Client: What is the target?

Consultant: Subunit B of 3-oxoadipate CoA-transferase from a Candidatus Lokiarchaeota archaeon, or possibly one domain of it. The site combines the start of the chain with loops and helices from its second half.

Client: The target sequence is: MRYRRVELLVLEASKVIQNGDICVIGQGIPMTAGAIAKREHAPNSIILTEAGMVDVDIFQNLEDIADPGCTKGFSYSINLFDVFTTIVNRGFADLCMLGAAQVDKFGNINTTVVGDYDIMSRSDMKLPGSGGANEFAGHCKRTAITVVGGRFVDKLDYITSPGWLKGGNSRKKAGLPGGPSTVFSQQGIFRFEEDSKEMFLSAIYPNTEVEDIKENVPWDLKTAEDFGGEIKKCSPPSSEHINFMREFEPFLGISGHEGRLLQAQALPGYYEKKNTKNN

The starting minibinder, 94 residues long, is: MKEKVIERIAEIAKEFFGLEDDEEENTKEFIREILDALEKRGIKNPDIFKLAAAPILEDVANDKGKVKKAEEVKKNSEDILGEELYELLKEYAK

Backbone model:
């Protein structure tokens, strides 16, 4: 069955979600990865979203864990963001999975842009609660990064979620726990060297050459072979996985992008600028 | 009208990325899936269809590892898509 590289990206990303994990998951592609994991190998995982949408199972499980004498669960009220922040700040989040518009050599990311960078750099484009998952990435035990339509860069335009900072022990010295473990692109999978915290290519997708990946990375990209390992080759997704992903999210790789474009379309300055250009 | 829209978007993709014949057919299938999904959700607005067309081209470029071409689509989507496609989308949305 023919498949898209973003479908393989999602399947591979789903594998880092372990059964019983409390996960902070960005919208779009990470949510589909969460759905695969919950359906298959991680049915007891708890999924929290940046937009204040909360899995009903999350509220039930949190109520049992955090307050055994309290029968009330958390609601979908305007206070969901504050509860969410409290959970993450207490170190309950095992995994953060975030989409990146830009990622650097040490896994620092800018998560705020898919699409028009000019719109996302304006302060009036910030959404209520949109900064929450970015702050949460600094406190999760592990961070997984998805790069769909994003770029590997030498210098981020803005750091929204810290990775290994300057490498080495710099994240630990900054008092941040955890850190980025894995990056999933449409060409391959990257990890971070244990000491230097430098990104290296760990796996490639079918019909992919290492040199093609290096062309899209502006630094001297290391591979698993530089550290005594082997670059793994991913298998194509099964027809069952492809069918599930397309049923769950028909816009996979597009819906997140379209959603951000629709939000930008509602902003008065954006469309006024386009109209004056044509006049 | 759907088939004409699919063919036009795929033609733009072929011109911009140099798709082989089997790559072009795979791209048409992807475009059809997106349009079907929009229809299932009751979306029949030509401006929304036009907004979806640019991400489709970006996804095609990224799937082929053409990262710089994807950036060009993002920056210049209105010029790349053109007025002909928008007229087709208006007829399709009727």
């Amino acid at each position: 069955m023919r498949y898209r590289r973003v479908e393989l990206l999602v399947l591979e990303a789903s594998k880092v979600i372990q059964n019983g994990d409390i996960c902070v998951i960005g919208q779009g592609i990470p949510m589909t990865a969460g759905a695969i994991a919950k359906r298959e190998h991680a049915p007891n995982s708890i999924i929290l979203t940046e937009a204040g949408m909360v899995d009903v199972d999350i509220f039930q499980n949190l109520e049992d864990i955090a307050d055994p004498g309290c029968t009330k669960g958390f609601s979908y009220s305007i206070n969901l963001f504050d509860v969410f922040t409290t959970i993450v700040n207490r170190g309950f989040a095992d995994l953060c999975m975030l989409g990146a518009a830009q990622v650097d050599k040490f896994g620092n990311i800018n998560t705020t842009v898919v699409g028009d960078y000019d719109i996302m750099s304006r302060s009036d484009m910030k959404l209520p609660g949109s900064g929450g998952a970015n702050e949460f990435a600094g406190h999760c035990k592990r961070t997984a990064i998805t790069v769909v339509g994003g770029r590997f860069v030498d210098k981020l335009d803005y750091i929204t979620s810290p990775g290994w900072l300057k490498g080495g022990n710099s994240r630990k010295k900054a008092g941040l726990p955890g850190g980025p473990s894995t990056v999933f692109s449409q060409q391959g999978i990257f990890r971070f060297e244990e000491d230097s915290k430098e990104m290296f290519l760990s796996a490639i997708y079918p019909n992919t050459e290492v040199e093609d990946i290096k062309e899209n990375v502006p630094w001297d990209l290391k591979t698993a072979e530089d550290f005594g390992g082997e670059i793994k080759k991913c298998s194509p997704p099964s027809s069952e996985h492809i069918n599930f992903m397309r049923e769950f999210e028909p816009f996979l790789g597009i819906s997140g992008h379209e959603g951000r474009l629709l939000q930008a379309q509602a902003l008065p300055g954006y469309y006024e600028k386009k109209n004056t250009k044509n006049n | 009208m759907k088939e004409k829209v699919i063919e036009r978007i795929a033609e733009i993709a072929k011109e911009f990325f140099g798709l082989e014949d089997d790559e072009e057919e795979n791209t048409k299938e992807f475009i059809r899936e997106i349009l079907d999904a929009l229809e299932k959700r009751g979306i029949k607005n030509p401006d929304i269809f036009k907004l979806a067309a640019a991400p489709i081209l970006e996804d095609v470029a990224n799937d082929k590892g053409k990262v710089k071409k994807a950036e060009e689509v993002k920056k210049n989507s209105e010029d790349i898509l053109g007025e002909e496609l928008y007229e087709l989308l208006k007829e399709y949305a009727k």

How much is experimental?

Consultant: Nothing. These binders have never been made or assayed, so every structure and outcome is computed.

Client: Step one combines Ile48→Val and Glu71→Asp in the binder's third and fourth helices. Ile48 rests against target Leu262, and Glu71 forms a salt bridge with target Arg151. With only these differences, would predicted binding stay the same?

Consultant: No, it would increase, making this the baseline. Val48 only grazes target Tyr271, Asp71 keeps the salt bridge, and binder Glu29 and Glu33 gain contacts with target Arg246. Shorter side chains may let the binder settle closer, though neither substitution is isolated.

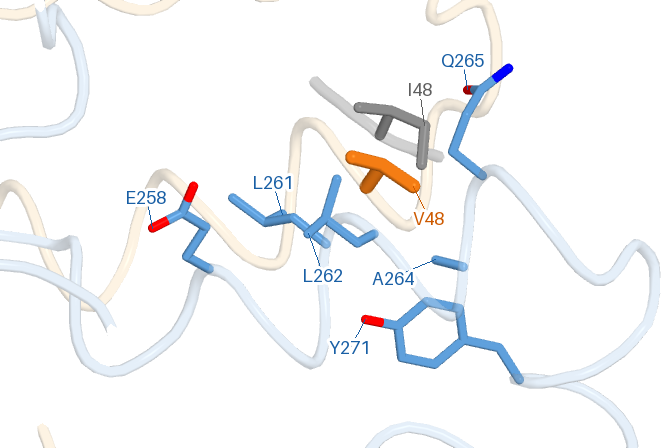
Ile48→Val near target Leu262 and Tyr271, with the old side chain gray, the new one orange and target residues blue. Here and below, any dashes link polar atoms that lie close in one sampled model; the text goes by what most predictions agree on, which may be fewer bonds.

Client: Rate Val48→Phe with Asp63→Glu: helps, hurts, or neutral? Val48 grazes target Tyr271, and Asp63, in the third helix, lies against target Arg5.

Consultant: Hurts badly, in the prediction. The binder has no reliable placement, so its contacts cannot be read. Either larger side chain might crowd the interface.

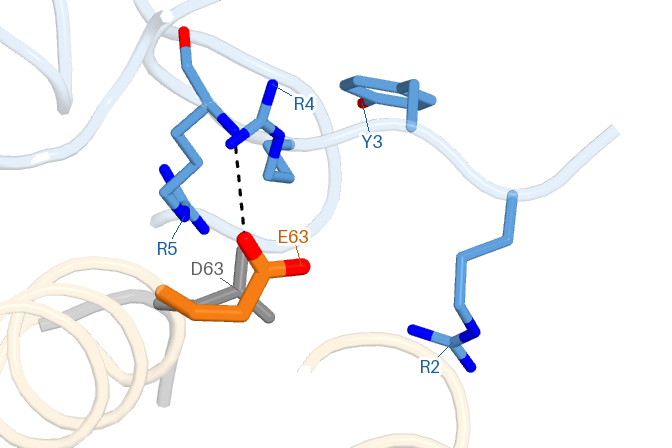
Asp63→Glu beside target Arg4 and Arg5.

Client: Had the substitutions been Asp22→Glu and Val48→Tyr, would the binder hold more firmly? Asp22, in the second helix, just brushes target Arg2, as Val48 does Tyr271.

Consultant: No, less firmly, as modelled. Glu22 finds no lasting partner and Tyr48 meets target Ala264. Binder Asn26 gains a hydrogen bond to target Arg2, but the second helix loses contacts with target Arg246 and Phe251. Position 48 may suit aromatic rings poorly, although both were tried alongside another substitution.

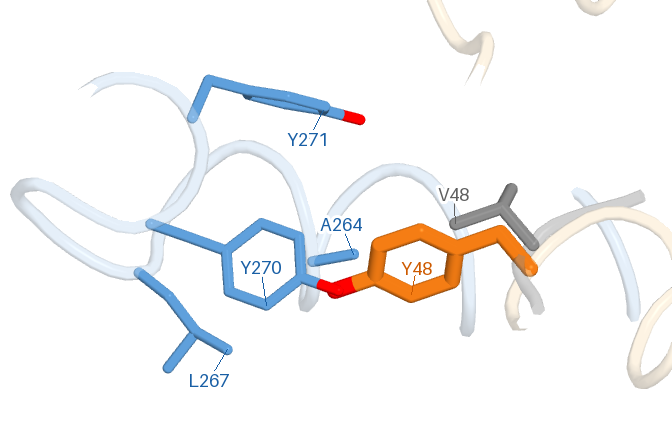
Val48→Tyr near target Ala264 and Tyr271, with the old binder laid onto the new pose.

Client: Should the variant with Ile34→Met, Arg41→Met and Val67→Glu bind worse than the baseline? Ile34 touches target Phe251 and Ile254, Arg41 touches Phe251, and Val67 lies against target Arg151 and Asn216.

Consultant: No, it is predicted to bind about the same, so the baseline stands. Both methionines keep those nonpolar contacts, suggesting some tolerance in shape. Glu67 keeps its neighbors and adds a salt bridge and backbone hydrogen bond to Arg151, with no net benefit to the trio.

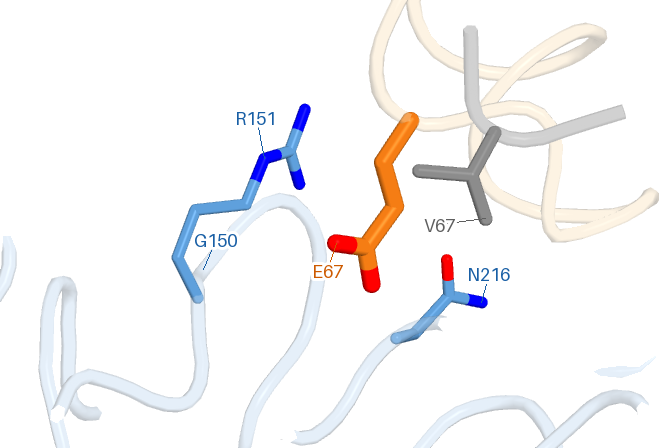
Val67→Glu beside target Arg151 and Asn216.

Client: Asp22 brushes target Arg2, while the binder's loop residue Asn45 has no regular partner. With Asp22→Gln and Asn45→Ser, would predicted binding be unchanged?

Consultant: No, it would decrease. Neither new residue engages the target consistently, yet the binder shifts and its Glu29 and Glu33 lose contacts with target Arg246. The local contacts don't explain that movement.

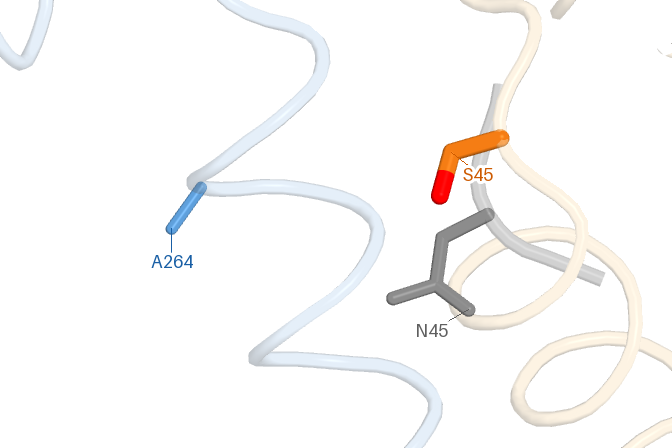
Asn45→Ser near target Ala264.

Client: How do you rate Asp63→Ala with Ala70→Gly? Asp63 lies against target Arg5, and Ala70 skims target Arg151.

Consultant: The pair is predicted to hurt greatly, leaving no dependable pose. Alanine removes a carboxylate beside a positively charged stretch of the target, and glycine may loosen the fourth helix. Either could be responsible.

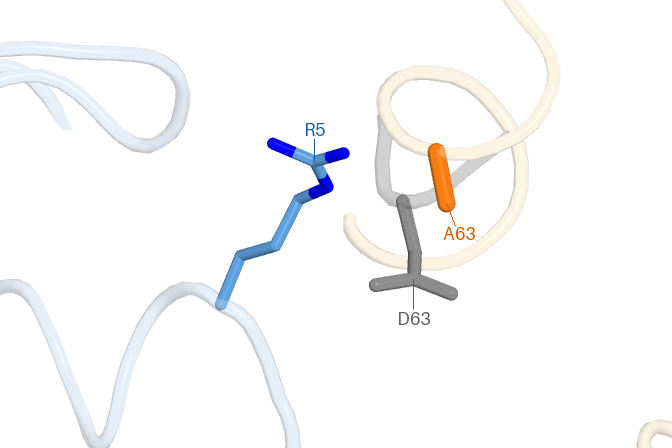
Asp63→Ala beside target Arg5, with the variant laid onto the earlier design's pose.

Client: Would Glu29→Asp and Val67→Tyr give a firmer hold? Glu29 forms a salt bridge with target Arg246, and Val67 touches target Arg151 and Asn216.

Consultant: Yes, firmer by prediction, and both carry into the new baseline. Asp29 pairs with target Arg2 instead. Tyr67 keeps both neighbors and adds a backbone hydrogen bond to Arg151, while binder Asp63 gains one to target Gln186. The ring may offer arginine a broad surface, but the credit cannot be divided.

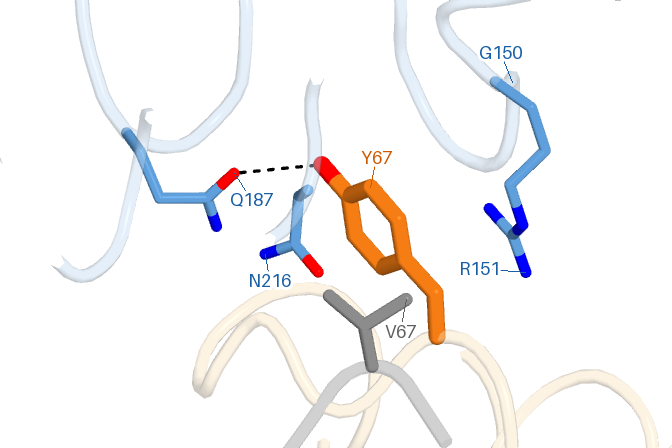
Val67→Tyr beside target Arg151 and Asn216.

Client: Should Glu25→Tyr with Asn62→His bind worse than that baseline? Glu25 lightly touches target Arg2. Asn62 hydrogen-bonds to target Arg151 and, through a backbone bond, to Gln187.

Consultant: Yes, far worse, as computed. Tyr25 has no stable contact, and His62 sits against target Gly149 and Gln186 without those bonds. The binder moves, and its Asp63 loses the bond to Gln186. Asparagine's compact amide may fit this polar spot better than a ring.

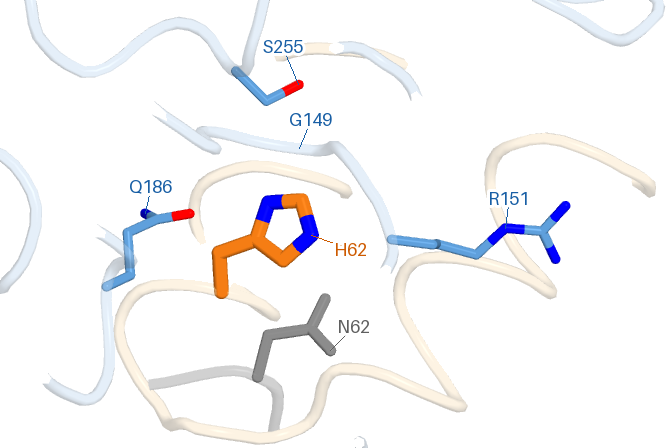
Asn62→His among target Gly149, Arg151 and Gln186.

Client: Take Asp22→Asn, Ile34→Arg and Ala52→Lys. Asp22 brushes target Arg2, Ile34 touches target Phe251 and Ile254, and Ala52 meets target Leu262. Would predicted binding hold level?

Consultant: No, it would fall sharply, with no convincing placement. Putting long, charged side chains against nonpolar ones is a plausible cause, since burying an unpaired charge is costly.

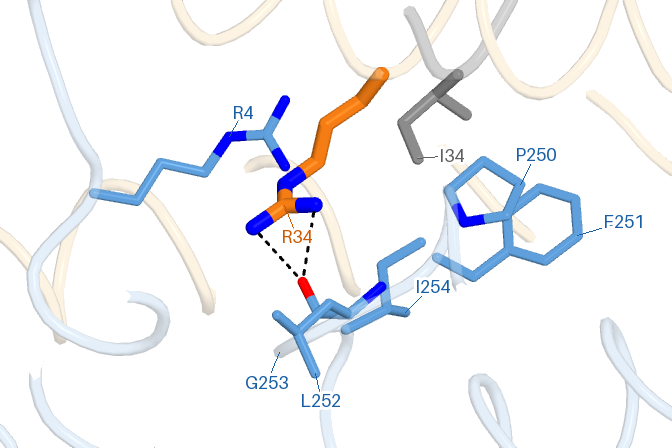
Ile34→Arg beside target Phe251 and Ile254.

Client: What is your rating of Asn26→Ile, Glu33→Leu and Lys64→Leu? Asn26 touches target Arg2 and hydrogen-bonds to the backbone of target Tyr3. Glu33 forms a salt bridge with target Arg246, and Lys64 has no consistent partner.

Consultant: They help greatly in the prediction and become the baseline. Ile26 lies against target Arg2 and Arg4, Leu33 against Arg246 and Pro250, and Leu64 skims Arg5 and Gln187. The pose shifts, pairing binder Arg41 with target Glu258 and bringing Val48 against target Leu261 and Ala264. Arginine has a nonpolar stem, and covering it may be worth more than the exposed polar bonds given up.

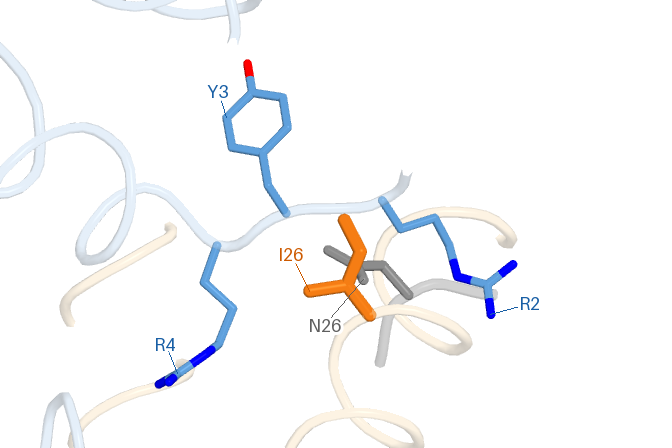
Asn26→Ile beside target Arg2, Tyr3 and Arg4.

Client: Would the binder grip harder with Asp29→Gly and Arg41→Gln? Those residues form salt bridges with target Arg2 and Glu258, respectively.

Consultant: No, the expected grip is weaker. Both bridges go, with Gly29 making no lasting contact and Gln41 meeting target Ala266. Binder Asp22 picks up Arg2, but the shift pulls Val48 from target Leu261, Ala264 and Gln265. The charge pairs may help position the binder.

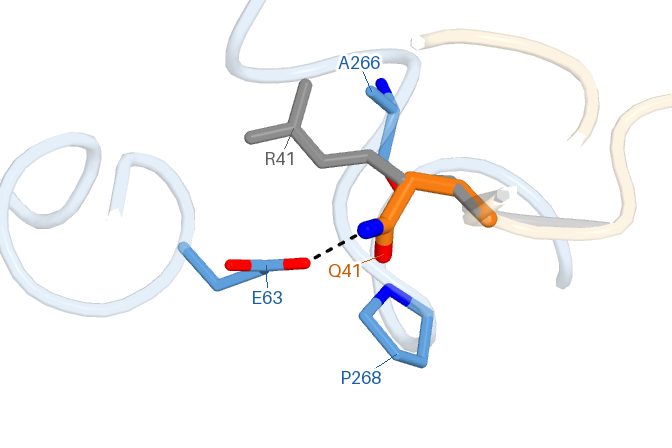
Arg41→Gln near target Ala266 and Pro268, with the old binder laid onto the new pose.

Client: Should Asp29→Gly with Phe30→Ile bind worse than the baseline? Asp29 pairs with target Arg2, and Phe30 spans target Arg4 and Ile254.

Consultant: Yes, the prediction is far worse. Gly29 again lacks a partner, and Ile30 reaches only Arg4. The binder shifts, its Ile26 leaving Arg4 and its Leu33 leaving target Pro250. The steeper fall than in the previous step suggests that the ring's reach matters, though glycine's companion differs between the two.

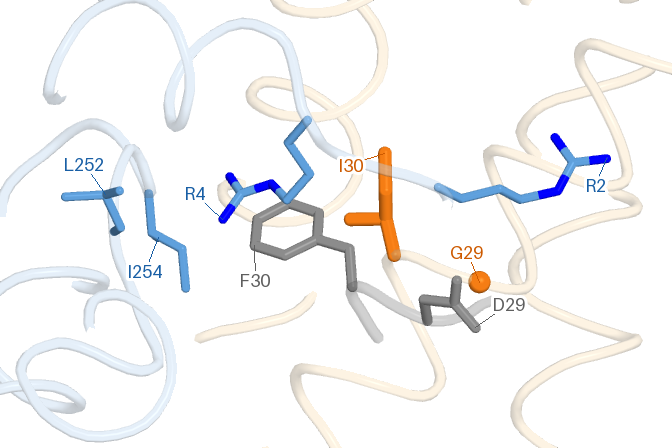
Phe30→Ile and Asp29→Gly near target Arg2, Arg4 and Ile254.

Client: Suppose Phe30→Asn, Ala37→Gln and Tyr67→Ala are the only differences. Phe30 spans target Arg4 and Ile254, Ala37 touches target Pro250 and Phe251, and Tyr67 meets target Arg151 and Asn216. Is predicted binding the same?

Consultant: No, it drops steeply. Asn30 loses Ile254, Gln37 loses Phe251, and Ala67 loses Asn216, while the shifted binder gives up its bridge to target Glu258. Lost nonpolar contact is a likely cause. Ala67 retains the backbone bond to Arg151, so that bond needs no tyrosine.

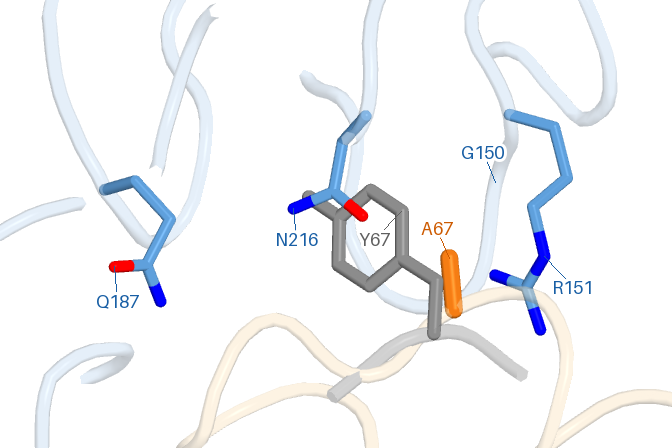
Tyr67→Ala beside target Arg151 and Asn216.

Client: How would you rate Leu51→Trp with Asp59→Asn? Leu51 touches target Tyr271 and makes a backbone hydrogen bond with Arg260. Asp59 forms a salt bridge with target Arg4, hydrogen-bonds to Gln186 and touches Gly253.

Consultant: Neutral, as predicted, and the baseline stays. Trp51 lies against target Leu261 instead, while Asn59 hydrogen-bonds to Arg4 and the backbone of Gly253. Those bonds may stand in for the salt bridge, unless the two substitutions offset each other.

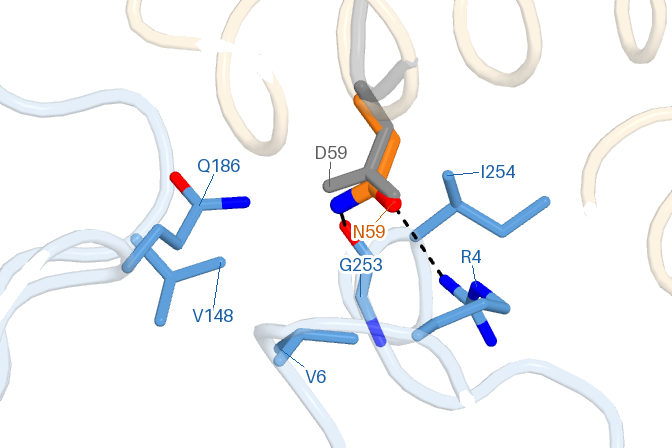
Asp59→Asn among target Arg4, Gln186 and Gly253.

Client: Would Asn62→Gln and Asp63→Asn hold more firmly? Asn62 bonds to target Arg151 and Gln187. Asp63 touches target Arg4 and Arg5, and hydrogen-bonds to Gln186, Gln187 and the backbone of Arg5 and Val6.

Consultant: No, much less firmly in the model. Gln62 merely brushes Arg5 and Gln186, Asn63 keeps only Arg5, and contacts along the second helix are lost as the binder moves. This network probably depends on exact length and chemistry: a carboxylate accepts backbone hydrogen bonds better than an amide.

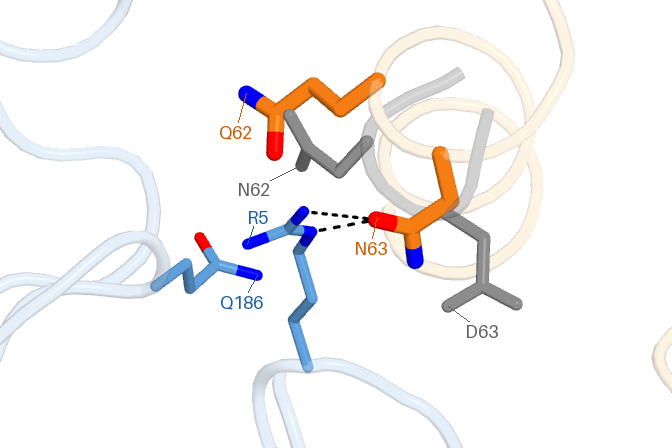
Asp63→Asn and Asn62→Gln near target Arg5 and Gln186, with the old binder laid onto the new pose.

Client: Which design is best overall?

Consultant: The baseline from step ten, predicted to bind far better than the start, with a confidently modelled interface. It carries Asn26→Ile, Glu29→Asp, Glu33→Leu, Ile48→Val, Lys64→Leu, Val67→Tyr and Glu71→Asp.

Its sequence is: MKEKVIERIAEIAKEFFGLEDDEEEITKDFIRLILDALEKRGIKNPDVFKLAAAPILEDVANDLGKYKKADEVKKNSEDILGEELYELLKEYAK

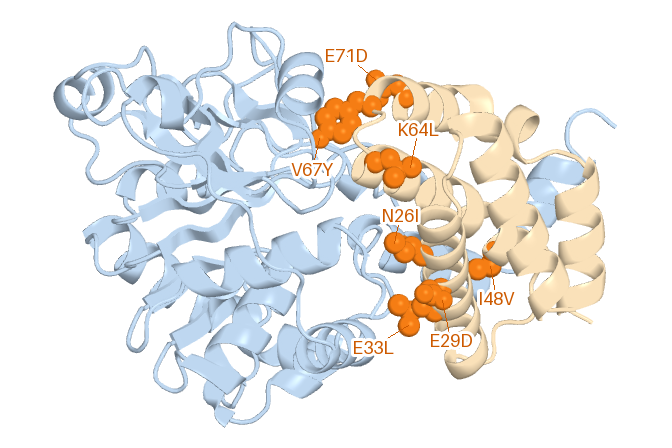
The final complex, with the target pale blue, the binder pale orange and side chains that differ from the start as orange spheres.

Client: What does this target want from a binder?

Consultant: The predictions favor a nonpolar face on the second helix. Binder Ile26, Phe30, Leu33, Ile34, Ala37 and Leu38 cover the target's nearby arginines and its Pro250, Phe251 and Ile254, flanked by salt bridges from Asp29 to target Arg2 and Arg41 to target Glu258. Small Val48 and Ala52 suit the target helix around Leu261.

They also favor short polar side chains in the binder's third helix, especially Asn62 and Asp63, with aspartate or asparagine at 59. Binder Tyr67 and Asp71 then engage target Arg151.

Designs fare worse in the predictions with replacements at 22, 62 or 63, glycine at 29, a smaller residue at 30, rings at 48, or positive charges at 34 and 52. Because substitutions always come in groups, each of these preferences is an inference.